# Exploring a minibinder's interface with a DUF6894 protein

The target is a DUF6894 family protein from Devosia.

Target sequence: MPRYFFDIKDDKESSVDSTGIELPNMDAAIREARRALAEMVGESLRDRGNGDIAVRIRDGAEGPVLLEVSLSTTMPDGKPKQK

Starting minibinder: MSRREKRRFVREVRREFERALRARDVREKLRLAARVNERMLRELRRVNPEAYERLRRDHLEFLESGSANSREAIILFFTLQMHRARRAL

Backbone model:
């Protein structure tokens, strides 16, 4: 099974994955990253973060694949609230 | 175990995992999440020893890595492990 590495970046910090996890293929890695993003976004918002998180999946051959979640807020004047 | 018993076990473990993720202290979060994963691994050892060995190896490697000091890395890793263990049960 290929080994996939999941690097994380948000508004406060970044983390480079040196461990990795064996998964059957990139589609499986993307599915698992989506599950994890749901949990991470929830914690970020509860911890007064802005909810913006990126996960980069590396496998050395097929990567990188980038998954990004962002939250934007539009104010009454029609303009976005700055993060 | 029966399908019904498996569903109850997984539901119970999932609730423990959600509580572990809410710990604010990173060391406590790691300890609690690791304990939940170890509970899944103990059950997996009985029903799928080959999967148990693979998941256990990754679990131990993560615990000794620098990533174990990151809240987000803890969340990511144990969410993946929970799903991997559930699928292998």
């Amino acid at each position: 099974m290929p080994r996939y590495f999941f690097d994380i970046k948000d508004d406060k910090e970044s983390s480079v994955d040196s461990t990795g996890i064996e998964l059957p293929n990139m589609d499986a890695a993307i599915r698992e990253a989506r599950r994890a993003l749901a949990e991470m976004v929830g914690e970020s918002l509860r911890d007064r973060g802005n909810g913006d998180i990126a996960v980069r999946i590396r496998d050395g051959a097929e990567g990188p694949v980038l998954l990004e979640v962002s939250l934007s807020t539009t104010m009454p004047d029609g303009k976005p609230k700055q993060k | 175990m029966s399908r019904r018993e498996k569903r109850r076990f997984v539901r119970e473990v999932r609730r423990e995992f959600e509580r572990a993720l809410r710990a604010r202290d990173v060391r406590e979060k790691l300890r609690l999440a690791a304990r939940v994963n170890e509970r899944m691994l103990r059950e997996l050892r009985r029903v799928n020893p080959e999967a148990y060995e693979r998941l256990r190896r990754d679990h131990l490697e993560f615990l000794e890595s620098g990533s174990a000091n990151s809240r987000e890395a803890i969340i990511l890793f144990f969410t993946l492990q929970m799903h991997r263990a559930r699928r292998a049960l």

Every structure and binding verdict here comes from computation, not experiment.

## Polar contacts with the target helix

The first candidate, p.Lys29Leu in the binder's second helix, is predicted to be severely damaging. Lys29 forms a salt bridge with target Glu43, which uncharged leucine cannot replace, and the variant has no reliable binding pose.

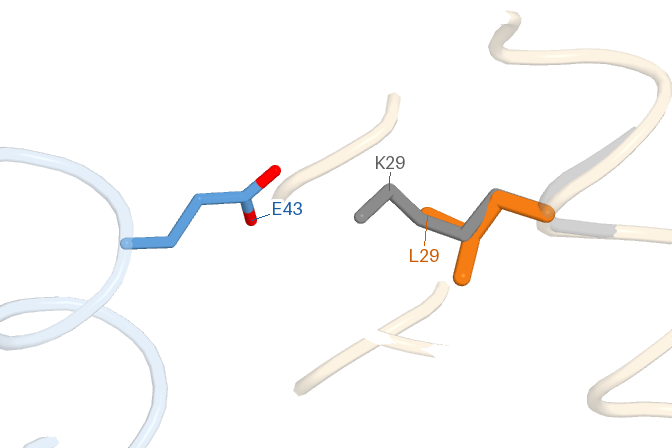
Close-up of p.Lys29Leu near target Glu43, overlaid on the earlier pose, with the old side chain gray, the new one orange and target residues blue. These views use one predicted model apiece and draw its polar contacts as dashes; a bond that most other predictions lack is treated as absent in the text.

In the binder's fourth helix, p.His83Asp also brings heavy predicted damage. Histidine packs against target Glu32 and hydrogen-bonds to it. Aspartate would set one negative charge against another, which may be why no convincing complex emerges.

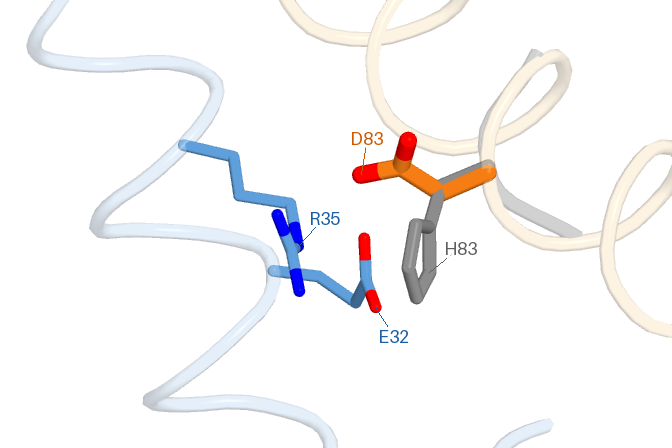
The p.His83Asp variant overlaid on the earlier pose, with target Glu32 and Arg35.

## The fourth helix and its surroundings

The mutation p.Ala73Tyr is predicted to be highly damaging. Alanine only grazes target Ile8 and Ser15, but light contact need not mean spare room. Tyrosine's ring may be too large, and its placement remains uncertain.

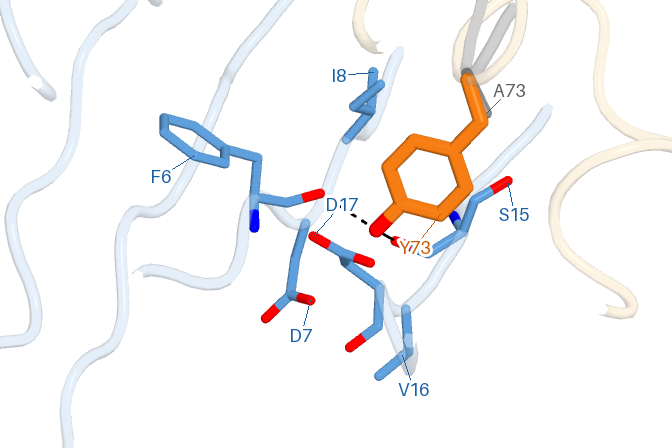
Close-up of p.Ala73Tyr with target Phe6, Asp7, Ile8 and Ser15 to Asp17.

Two residues along, p.Ile75Tyr is expected to do major damage. Isoleucine rests against Glu39, Met40 and Glu43 on the target helix. The tyrosine variant fails to dock convincingly, suggesting that this surface suits a compact aliphatic group.

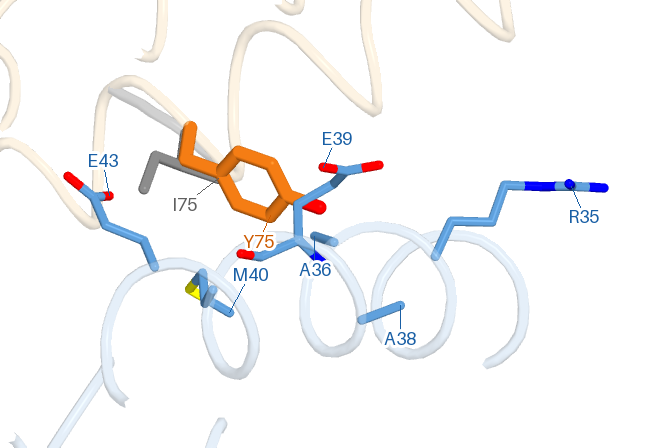
Overlay of p.Ile75Tyr on the earlier pose, with target residues including Glu39, Met40 and Glu43.

For p.Phe62Met, in the third helix, the prediction is strongly damaging. Phenylalanine makes only marginal contact with target Thr19, too little to explain why methionine leaves the pose unresolved. The ring might support the binder's own fold.

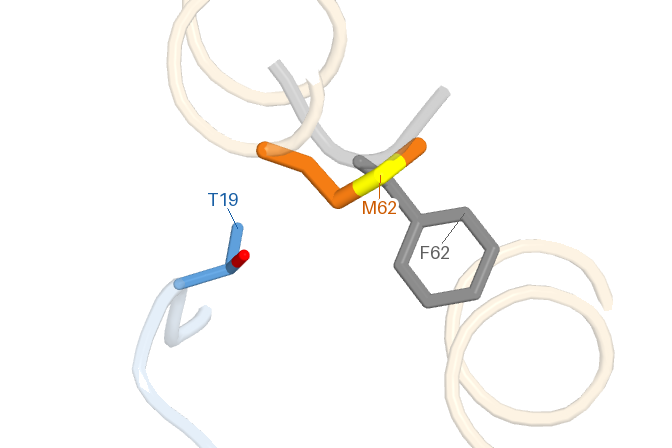
The p.Phe62Met variant laid onto the earlier pose beside target Thr19.

## The loop facing target Ser15

Just before the fourth helix, p.Ser70Asn is predicted to be highly advantageous. Serine merely brushes target Glu13 and Ser15, whereas the longer asparagine packs against Ser15. Binder Glu72 also stops sitting close to the like-charged target Glu13. Better packing and less repulsion could both contribute, and this candidate becomes the current lead.

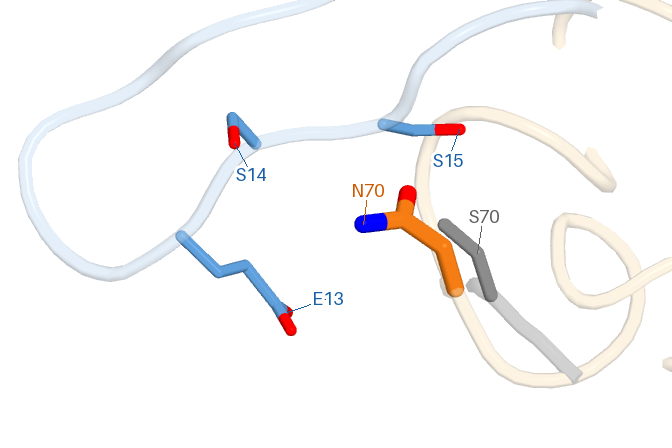
Close-up of p.Ser70Asn with target Glu13, Ser14 and Ser15.

At the same position, p.Asn70Gly is predicted to be severely damaging relative to that lead. Glycine keeps no consistent target contact, and binder Glu72 is again near target Glu13. Binder Ser67 loses its hydrogen bonds to target Ser15 and the Val16 backbone, while binder Leu76 loses its packing against target Met40. Asparagine, which stays in the lead, seems to steady more than its immediate surroundings.

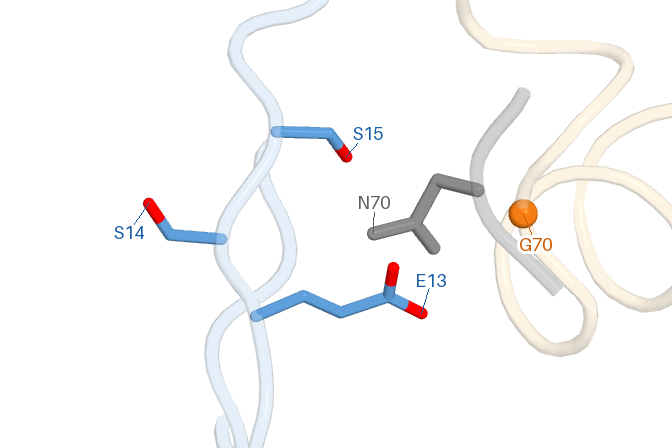
Close-up of p.Asn70Gly with target Glu13, Ser14 and Ser15.

## Behind the binding face

The candidate p.Ala34Val comes out as very damaging in the prediction. Ala34, in the second helix, has no persistent target contact, so the interface cannot explain the loss of a dependable pose. Branched valine may crowd the binder's helices.

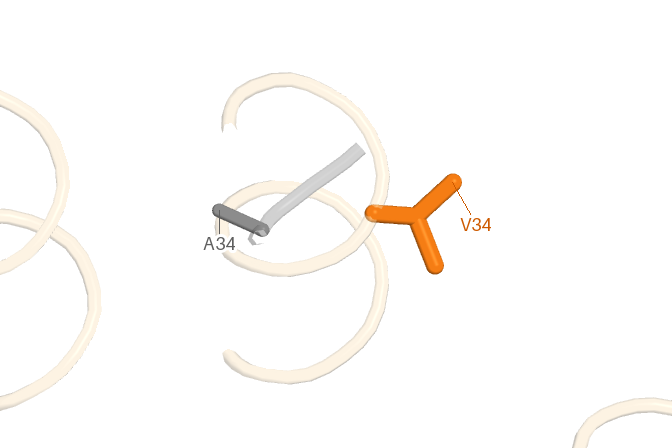
Close-up of p.Ala34Val, with no target residue near enough to draw.

Large predicted damage also follows p.Met82Lys. Although it belongs to the fourth helix, Met82 does not consistently touch the target. The variant cannot be placed with confidence, perhaps because a charge disturbs packing within the binder.

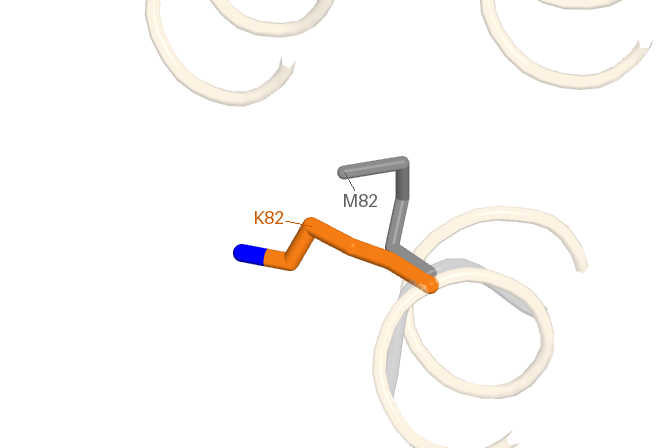
Overlay of p.Met82Lys on the earlier pose, with no target residue in drawing range.

## Along the target's loops and helix

The loop mutation p.Ser67Asp is predicted to be deeply damaging. Serine hydrogen-bonds to target Ser15 and the backbone of Val16. Aspartate lacks serine's hydroxyl donor and brings negative charge toward an acidic target loop, and either could account for the uncertain pose.

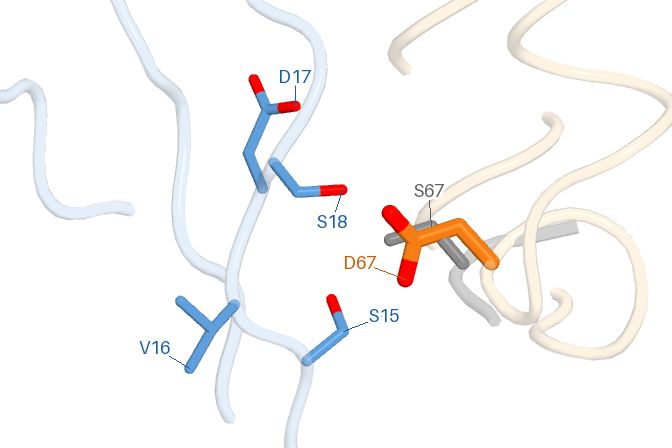
Close-up of p.Ser67Asp with target Ser15, Val16, Asp17 and Ser18.

With p.Ile75Asp, the computed outcome is again severely damaging, and no credible pose remains. A carboxylate would replace hydrophobic packing on target Met40 and sit between target Glu39 and Glu43. Together with the tyrosine result, this suggests that both shape and hydrophobicity matter.

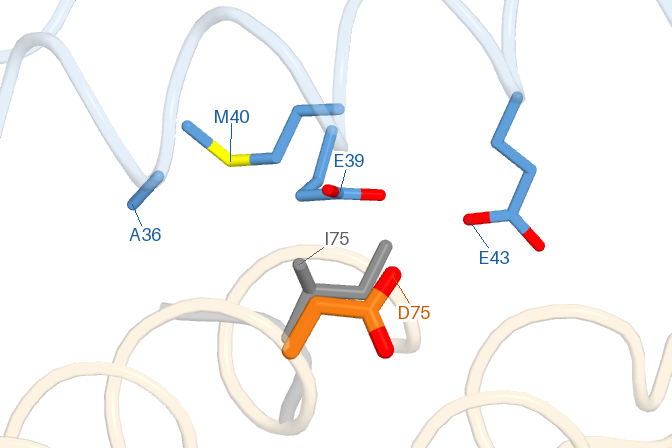
The p.Ile75Asp variant overlaid on the earlier pose, with target Ala36, Glu39, Met40 and Glu43.

Changing the binder's own Glu43, through p.Glu43Ala, is predicted to be very damaging. This second-helix residue has no lasting contact with the target, leaving the variant's unreliable docking unexplained.

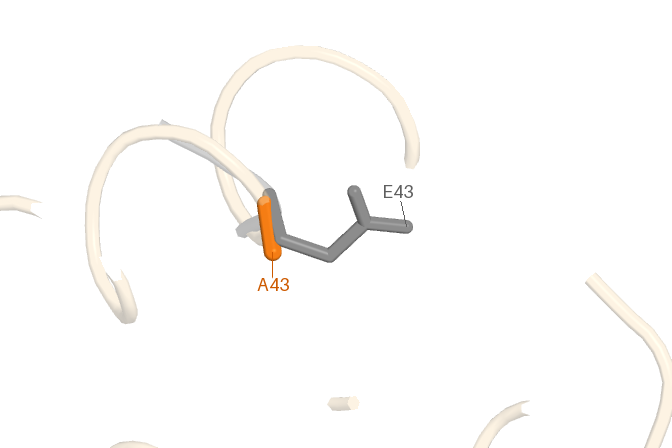
Overlay of binder p.Glu43Ala on the earlier pose, with no target residue close enough to show.

In the third helix, p.Arg54Gln is predicted to be damaging, though less drastically. Arginine scarcely reaches target Glu22, while glutamine hydrogen-bonds to it. The new bond brings no overall gain, possibly because a positive charge is more useful near this acidic surface.

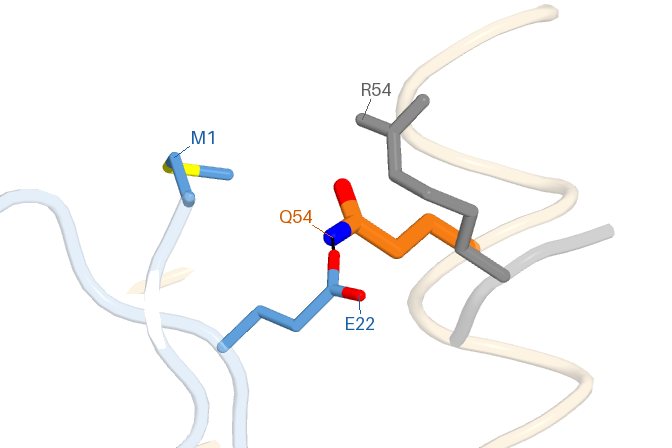
Close-up of p.Arg54Gln with target Met1 and Glu22.

## The face of the fourth helix

The mutation p.Leu80Lys is expected to be highly damaging. Leucine packs against target Phe6, Ile21 and Glu32. Lysine could in principle pair with the glutamate, but the variant finds no trustworthy pose, probably because its charge would be buried beside hydrophobic residues.

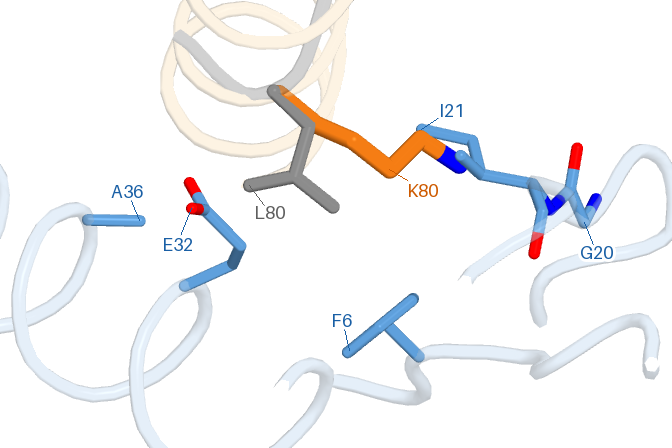
Overlay of p.Leu80Lys on the earlier pose, with target Phe6, Gly20, Ile21, Glu32 and Ala36.

Near the start of the helix, p.Arg71Leu carries a prediction of severe damage. In the current lead, arginine forms salt bridges with target Glu43 and Asp47. Leucine offers these acids no countercharge, a likely reason the complex becomes uncertain.

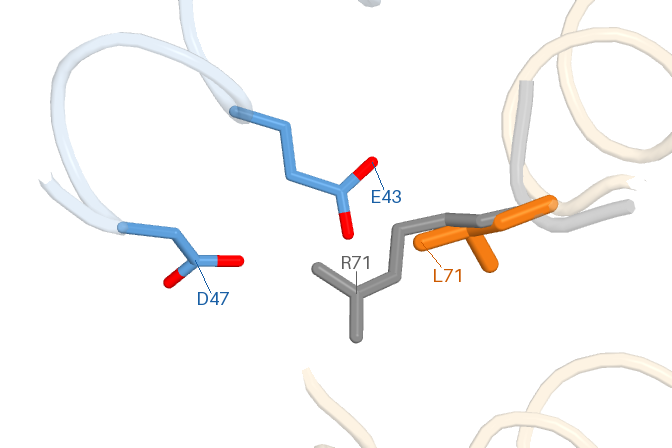
The p.Arg71Leu variant laid onto the earlier pose, with target Glu43 and Asp47.

Next comes p.Leu80Glu, predicted to be strongly damaging. Glutamate would replace leucine's packing with a charge beside target Phe6 and Ile21, and could repel target Glu32. Neither charge tested here gives a dependable pose, pointing to a need for a nonpolar side chain.

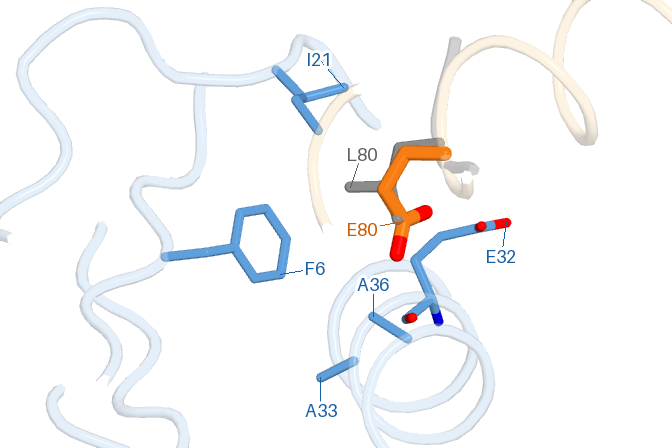
Close-up of p.Leu80Glu with target Phe6, Ile21, Glu32, Ala33 and Ala36.

One residue earlier, p.Thr79Gln causes major predicted damage. Threonine nestles against target Arg35 and Ala36. Longer glutamine may not fit where the helices approach so closely, and its binding pose is unresolved.

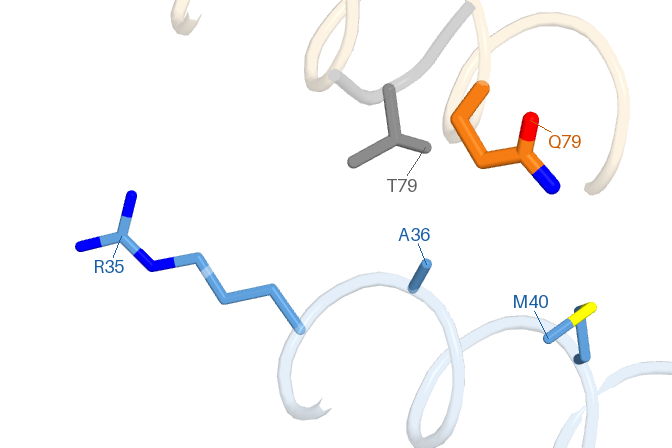
Close-up of p.Thr79Gln with target Arg35, Ala36 and Met40.

The candidate p.Leu80Ile is predicted to be advantageous. Isoleucine keeps leucine's contacts with target Phe6, Ile21 and Glu32. Elsewhere, binder Leu21 gains packing against target Glu43, while binder Ser67 loses its bond to the target Val16 backbone. These contacts do not fully explain the gain, but different branching may seat the helix better. The mutation joins the current lead.

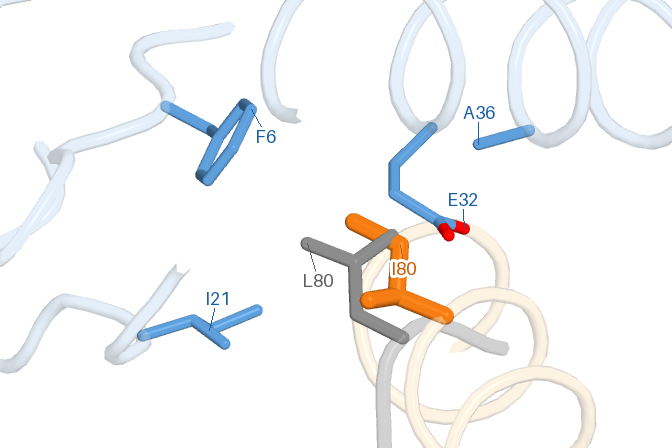
Close-up of p.Leu80Ile with target Phe6, Ile21, Glu32 and Ala36.

## The whole interface

The best design combines p.Ser70Asn and p.Leu80Ile. Its predicted binding is far better than the starting design's, and its interface is modelled with confidence.

Final sequence: MSRREKRRFVREVRREFERALRARDVREKLRLAARVNERMLRELRRVNPEAYERLRRDHLEFLESGSANNREAIILFFTIQMHRARRAL

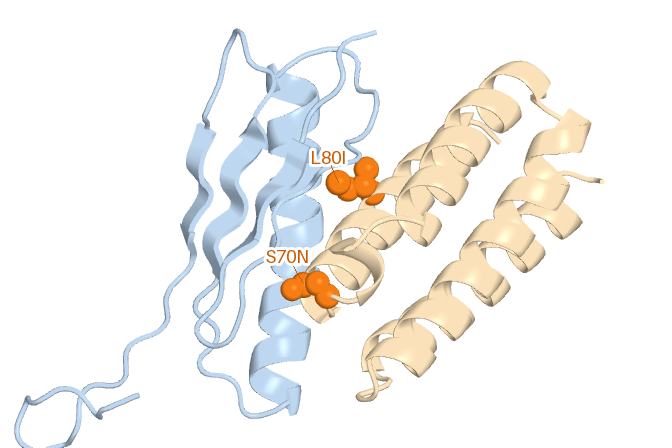
The final complex, with the target pale blue, the binder pale orange and the side chains that differ from the start as orange spheres.

The predictions favor a hydrophobic center on the binder's fourth helix. Ile75 lies against target Met40, Leu76 reaches target Phe6, Ile8, Ala36, Met40 and Val55, and Phe77 and Ile80 meet target Ile21. Positions 75 and 80 do best with isoleucine among the residues tried. Small side chains are favored at binder positions 73 and 79, and His83 supplies hydrogen bonds to target Glu32 and Arg35.

In the binder's loop, neutral polar residues are preferred. Ser67 hydrogen-bonds to target Ser15, while Asn70 packs against it and, in the final model, hydrogen-bonds to target Glu13.

Around the edge, the predictions favor positive charges facing the target's acids. Binder Arg22, Arg24 and Arg57 pair with target Glu43, Asp47 and Glu22, respectively. Binder Lys29, Arg54 and Arg71 also look worth keeping, although none makes a salt bridge in the final model.

The changes to avoid, on these predictions, are acids at binder positions 67, 75 and 83, either charge at 80, and extra bulk at 73, 75 or 79. Binder Ala34, Glu43, Phe62 and Met82 also call for caution, since residues with little or no target contact can still matter greatly to the modelled complex.